Mutations in a minibinder designed against a protein tyrosine phosphatase

The target was a protein tyrosine phosphatase with the sequence: MTKKILFICHGNICRSPMAEFITKKIVKDLGKEKEYEIASAATTEDAIISGIGHDIDVRSQRVMNEHGIPFNHRQARKMVKSDYEKYDYIIGMDEENFFDMNHISAGDPDRKEYKLLSFAGSMMDVDDPWYTRDFEGAYQDIYRGCEALIKKIEMSDK

The starting minibinder had the sequence: MKEITKEEIEKYKDELEGYVAYFDKVLEKDPSDEAIEALKEFVRKLPDPELREILIAILEEYR

Predicted structure:
């Protein structure tokens, strides 16, 4: 059975695409690519204009390239209520994402919404590099969280 | 009206390429003044004031 993971951030251009592609690489390196369905979306339409979503921010693309993380181009999209039904794990980057996705899901009745770094035992946010300008720091936090997430999912499968 | 220098273009080459490609894609589908204003609003959220000025000036050229 596939595990379905949806990563969420504000705009779906900086943080959640990094989480998506980092996690895809992690599961591919484990030889478990076919056991996972991994995607990302936004809590807002800020990066979607005239129905056209912005690609991954070029600075996120640069940092992923520097770390050898393969990625595909895609348009930003907004999380919708049906995403809640589809995914097993819905994972925000910060408290704002967590609050907003909880609103979209009408209170997370299935208890499947998380903050990313909670899987690494931290209450910390992954700060938005759109504002901090620290894309490397966001990358390091996201990698640590995604690695911990997959480790926990794999342990539960035993 | 700000003129964009060669130094500014080289400094932001990759960012400009990415954002202008997005502007072109949006405005090919929707060549309205409303779409131009929405793109300006997107750009105004950028924290780099120099890059914001450059991109706003570029968006005015689409009118």

All structures and effects on binding described here were predicted by a computer model rather than measured.

The first mutant, F42I+P47D, came out behind the starting design in the prediction. F42, in the binder's second helix, had rested against target residues A47, I49, H54 and W130, whereas the smaller isoleucine reached only I49. In the following loop, aspartate lost the proline's contact with target W130, so reduced coverage of this tryptophan may have been the cost.

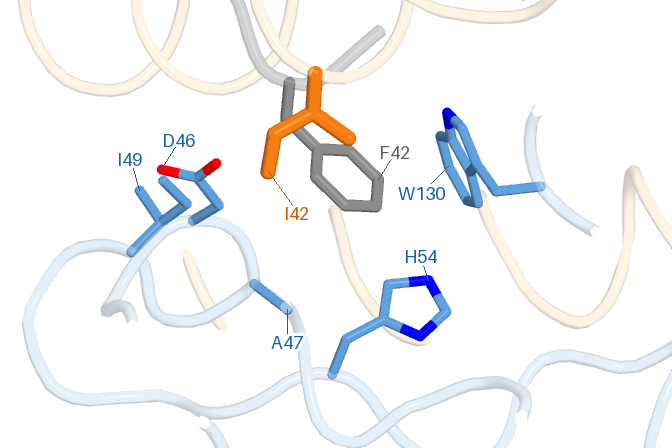
F42I near target D46, A47, I49, H54 and W130, with the old side chain gray, the new one orange and target residues blue. The close-ups each come from a single predicted structure, whose polar contacts are dashed; the discussion ignores those that don't recur across predictions.

With F42W+K45A, computed binding went down. The tryptophan kept most of the phenylalanine's partners but lost target A47. Alanine, also in the second helix, retained a backbone hydrogen bond to target W130 but gave up the lysine's packing against that residue and its salt bridge to target D46.

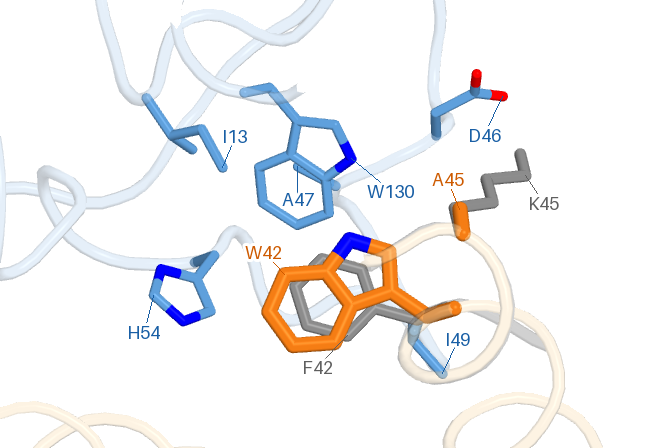
F42W+K45A with target I13, D46, A47, I49, H54 and W130.

Y22W+L46F was predicted to improve binding and became the running best. In the first helix, Y22 had hydrogen-bonded to the target backbone at A47, I49 and I52. Tryptophan kept only the bond to I52 but laid its broad ring against A47, I49, G53 and H54. The binder's loop residue F46 met target W130, as leucine had. Neither mutation could be credited alone.

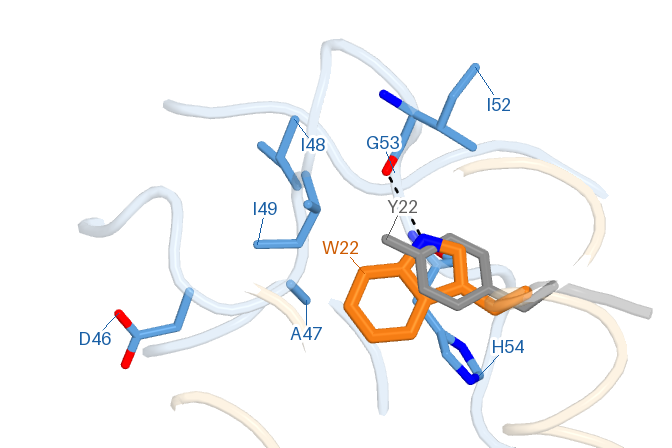
Y22W with target D46, A47, I48, I49, I52, G53 and H54.

The mutant F42H+K45G was inferior to the running best by the score. Histidine hydrogen-bonded to the backbone of target D46 but lost contact with W130. Glycine removed the salt bridge to D46 and, being a poor helix former, may also have loosened the binder.

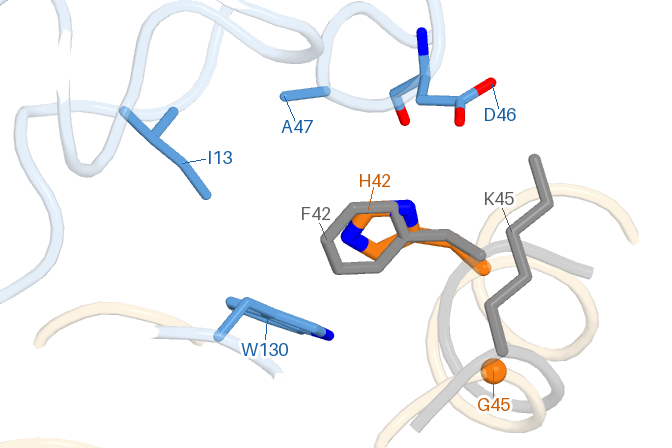
F42H+K45G with target I13, D46, A47 and W130.

D14S+E15D, in the first helix, was predicted to destabilize the complex. D14 had touched target V58 and formed a salt bridge with R62, both of which serine scarcely reached. The binder's new D15 paired with R62 instead, apparently without making up the loss.

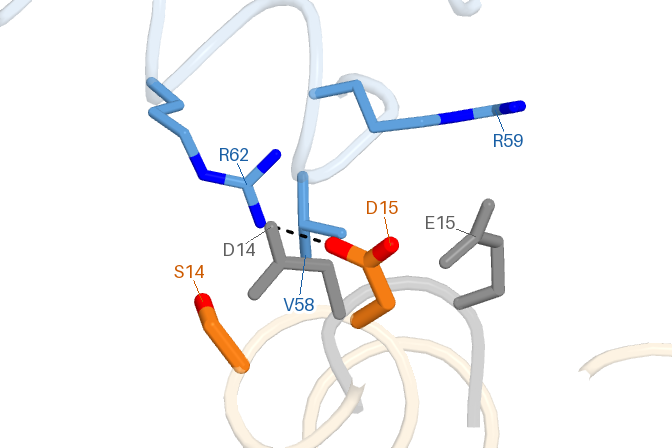
D14S+E15D with target V58, R59 and R62.

K13E left computed binding essentially unchanged and was not kept. Neither side chain at this first-helix position made lasting contact with the target, which probably explains why a charge reversal was tolerated.

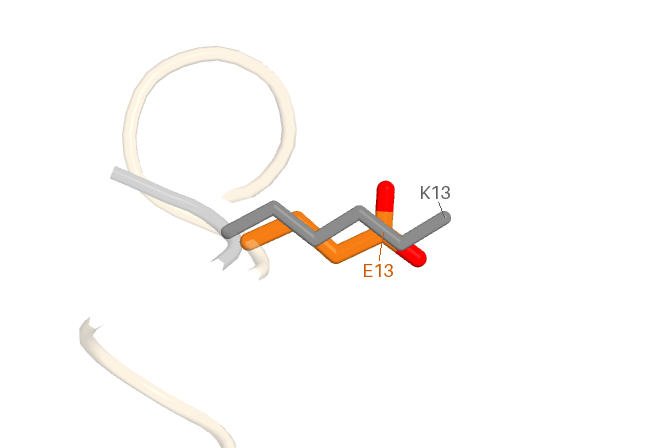
K13E, with no target residue near enough to be drawn.

W22L+V26W came out far behind in the prediction. Binder W22 and V26 had together covered the target loop from A47 to H54, with the valine against I49 and I52. The mutant could not be placed reliably, so its contacts were unknown, although losing the aromatic ring and crowding the two isoleucines were both plausible causes.

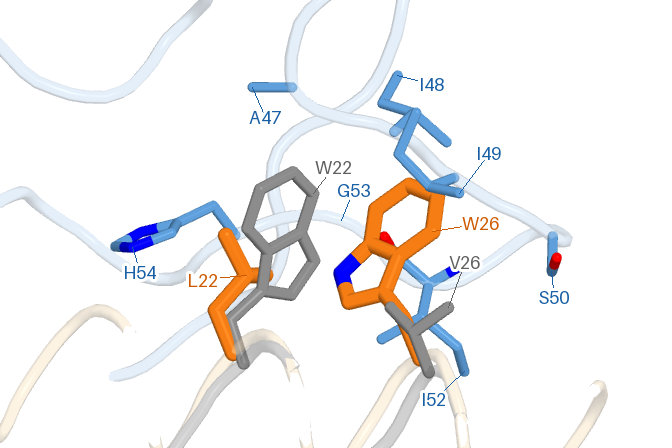
W22L+V26W, laid onto the earlier design's pose, with target A47, I48, I49, S50, I52, G53 and H54.

For D14R+E15D, the model predicted impaired binding. Arginine put a positive charge beside target R62, probably turning an attraction into a repulsion. Binder D15 again formed a salt bridge with R62 without rescuing the design.

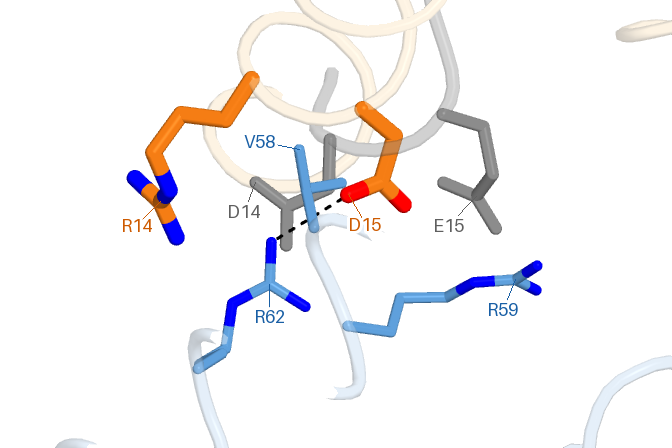
D14R+E15D with target V58, R59 and R62.

Computed binding fell sharply with D30A+P47F, which altered two binder loops. Alanine could not make the hydrogen bond that D30 had formed with target S50. Phenylalanine kept the proline's contact with target W130 but lost Y131, and removing the rigid proline may have unsettled its loop.

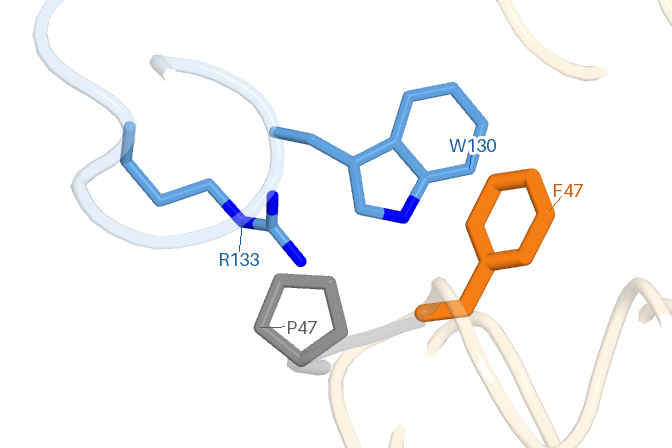
P47F with target W130 and R133, the old binder laid onto the new pose.

D14K+D30A also came out behind in the prediction. Lysine could not pair with target R62 and only grazed V58, while alanine again forfeited the hydrogen bond to target S50. Either loss could have accounted for the result.

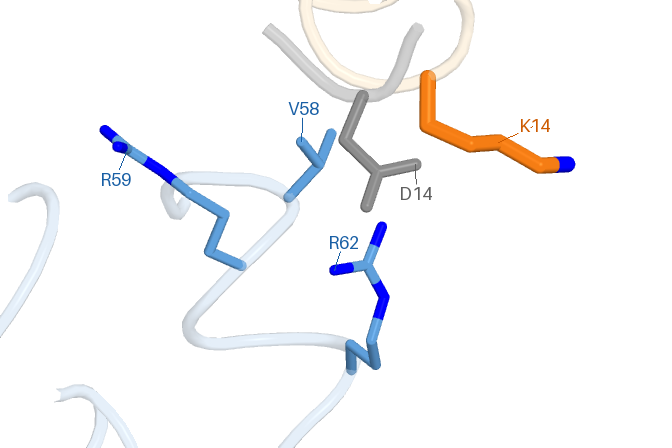
D14K with target V58, R59 and R62.

E15Q+W22Y was about level with the running best by the score and was not adopted. Glutamine stayed against target R59 and added V58, while tyrosine restored the hydrogen bonds to the target backbone at A47 and I49. This suggested that either aromatic residue could serve at binder position 22.

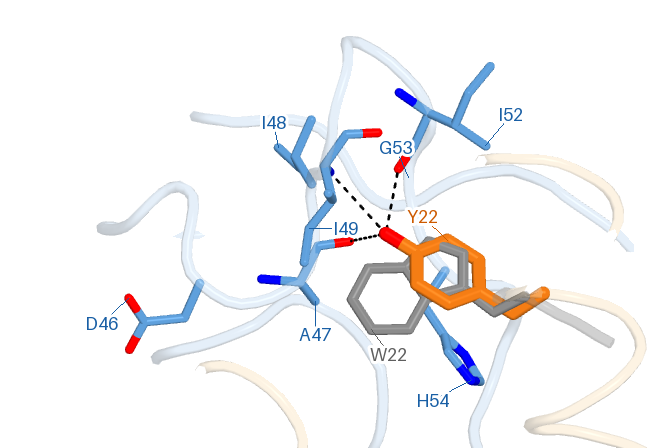
W22Y with target D46, A47, I48, I49, I52, G53 and H54.

The combination D14N+A38I was predicted to destabilize the complex severely. Neutral asparagine lost the salt bridge to target R62. In the second helix, isoleucine touched target I49 just as alanine had. Its bulk may have been hard to accommodate, but the contacts did not explain so large a decline.

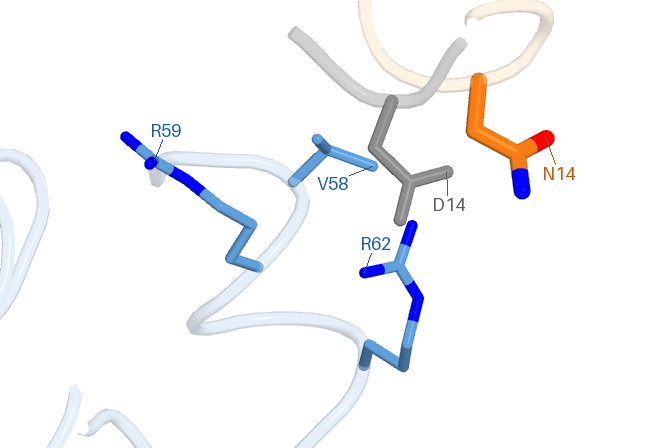
D14N with target V58, R59 and R62.

With E15W+W22H, computed binding dropped steeply. The mutations put a bulky ring where glutamate had met target R59, and a smaller, more polar ring against the target loop around I49. No dependable binding arrangement emerged, so the loss could not be traced to particular contacts.

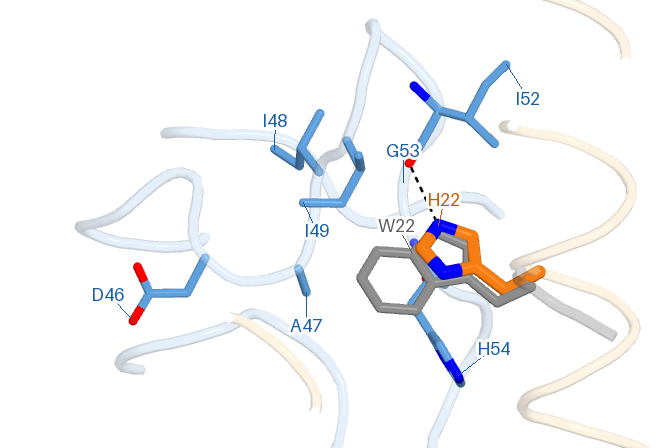
W22H with target D46, A47, I48, I49, I52, G53 and H54.

D14N+F42M was predicted to impair binding. Asparagine retained contact with target V58 but not the bridge to R62. The flexible methionine only brushed target D46, leaving A47 and W130, which the flat phenyl ring had covered. A new salt bridge from binder E15 to target R133 apparently did not compensate.

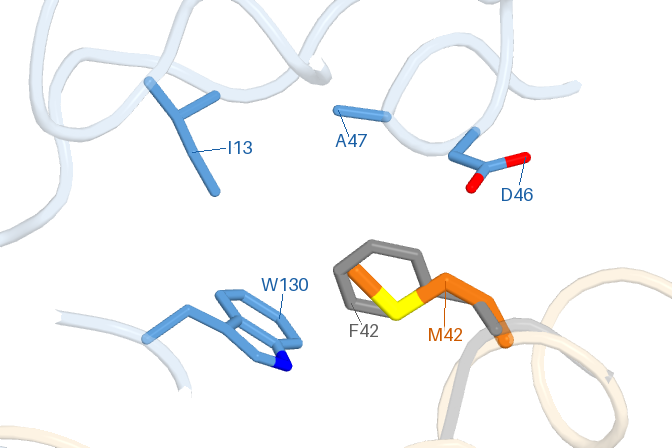
F42M with target I13, D46, A47 and W130.

The single mutant K45F was far inferior by the score. Phenylalanine lost the salt bridge to target D46 and made only glancing contact with W130 and Y131. Together with the earlier alanine and glycine mutants, this pointed to a need for positive charge here, despite the nearby aromatic residues.

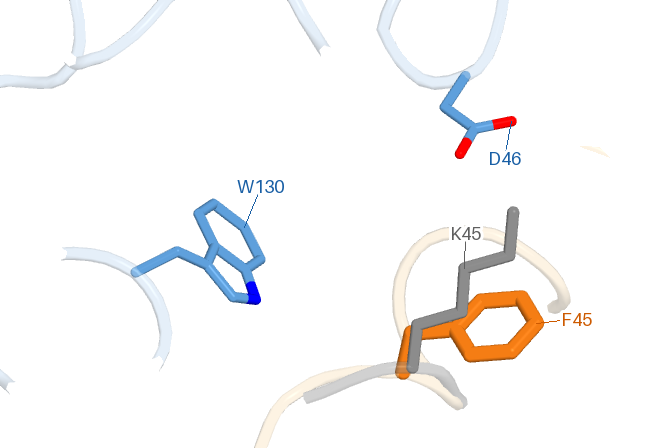
K45F with target D46 and W130.

Y19H+E37D came out ahead in the prediction and became the running best. In the first helix, tyrosine had simply leaned against target H54, whereas histidine also hydrogen-bonded to it and reached W130. Binder F42 regained contact with H54 as well. Position 37, in the second helix, had no persistent target contact in either form, making H19 the likelier contributor, although it was not tested alone.

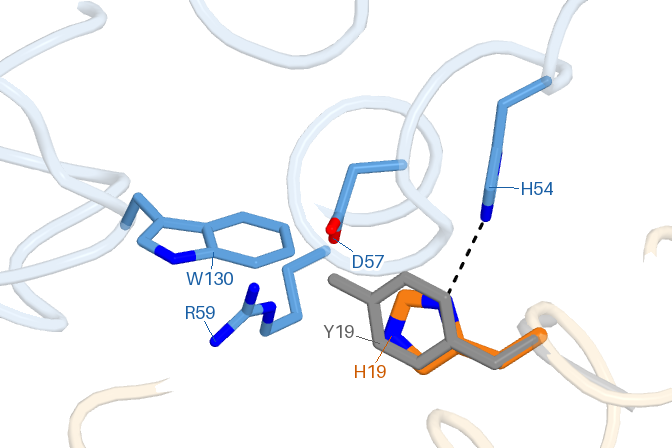
Y19H with target H54, D57, R59 and W130.

G18H lowered computed binding. Glycine, in the first helix, had hardly met target H54 and V58, while histidine touched H54, D55, D57 and V58 and hydrogen-bonded to the backbone of I56. These added contacts did not explain the decline, though the site may have been too tight for a ring.

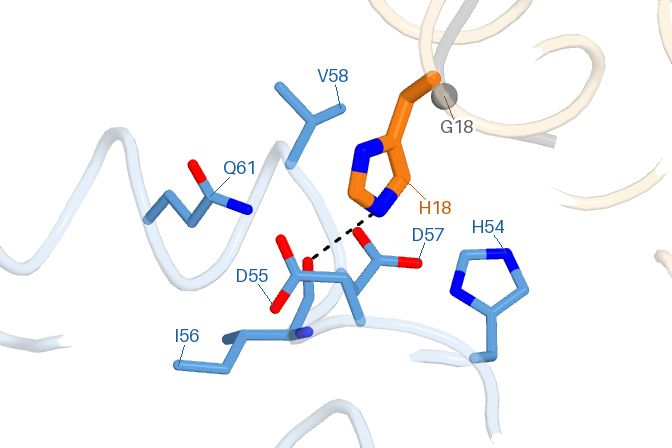
G18H with target H54, D55, I56, D57, V58 and Q61.

F46I was predicted to stabilize the complex and was carried forward as the running best. Both side chains lay against target W130, but with isoleucine the neighbouring binder residue K45 also packed against target D46. The compact, branched side chain may have allowed the loop to settle more closely.

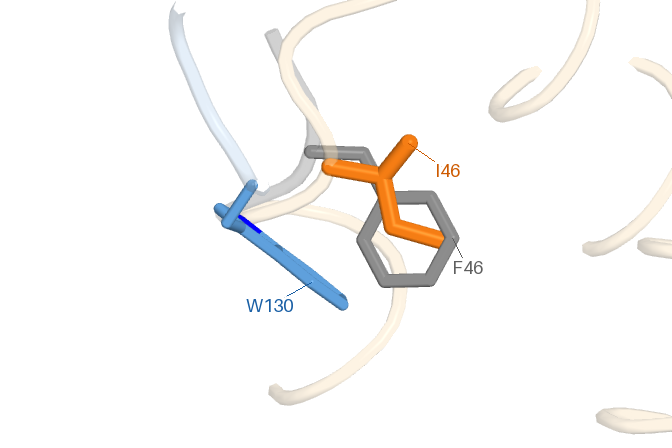
F46I with target W130.

D14I+I46T was inferior by the score. Isoleucine at position 14 touched target V58 and R62 but could not form the salt bridge. Threonine, branched like the isoleucine it replaced but smaller and polar, almost lost contact with target W130.

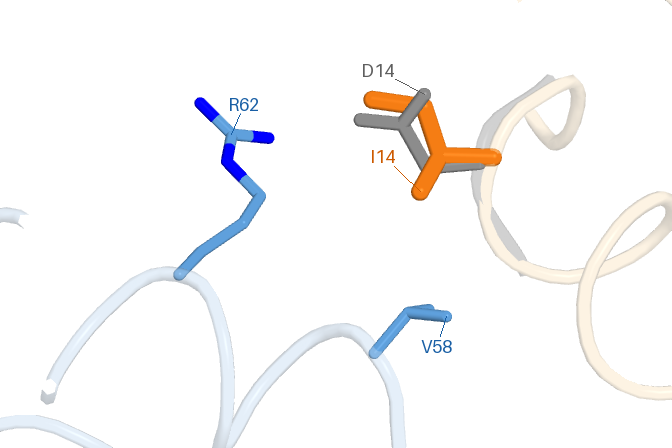
D14I with target V58 and R62.

The best design overall was therefore the one obtained with F46I. It carried Y19H+Y22W+E37D+L46I relative to the start, came out far ahead of it in the prediction, and had a confidently modelled interface.

Its sequence was: MKEITKEEIEKYKDELEGHVAWFDKVLEKDPSDEAIDALKEFVRKIPDPELREILIAILEEYR

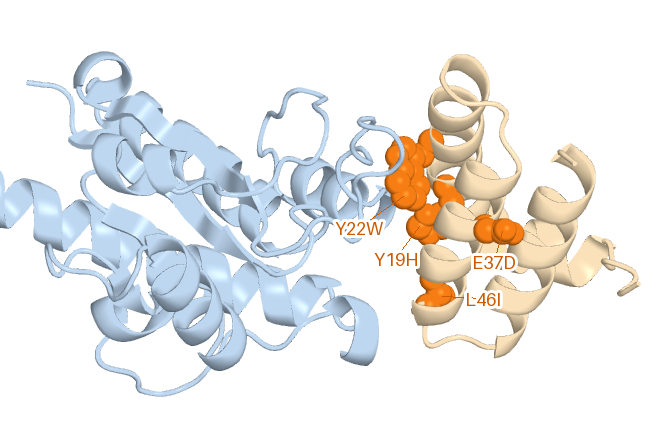
The final complex, with the target pale blue, the binder pale orange and side chains that differ from the start as orange spheres.

Taken together, the predictions favored a hydrophobic core flanked by complementary charges. The target loop from A47 to H54 was best met by tryptophan or tyrosine at binder position 22, each able to pack and to hydrogen-bond to the backbone, with V26, A38 and L39 covering target I49. Around target W130, the preferred binder residues were phenylalanine at 42, isoleucine at 46, proline at 47 and histidine at 19, which also bonded to target H54.

Among the polar positions, the predictions favored lysine at binder position 45 opposite target D46, aspartate at 14 opposite R62, and aspartate at 30 as a hydrogen-bond partner for S50. Binder E15 and D48 paired with target R59 and R133 in the final model, although glutamine had appeared acceptable at 15 and position 48 was never varied.

The changes to avoid, by the same predictions, were removing the charge at binder position 14 or 45, replacing F42, shrinking position 22 to leucine or histidine, making 46 small and polar, and adding bulk at 18, and perhaps at 26 or 38. Most of these were seen only in double mutants, so the clearest single-position evidence was for keeping K45 and G18 and for choosing isoleucine over phenylalanine at 46.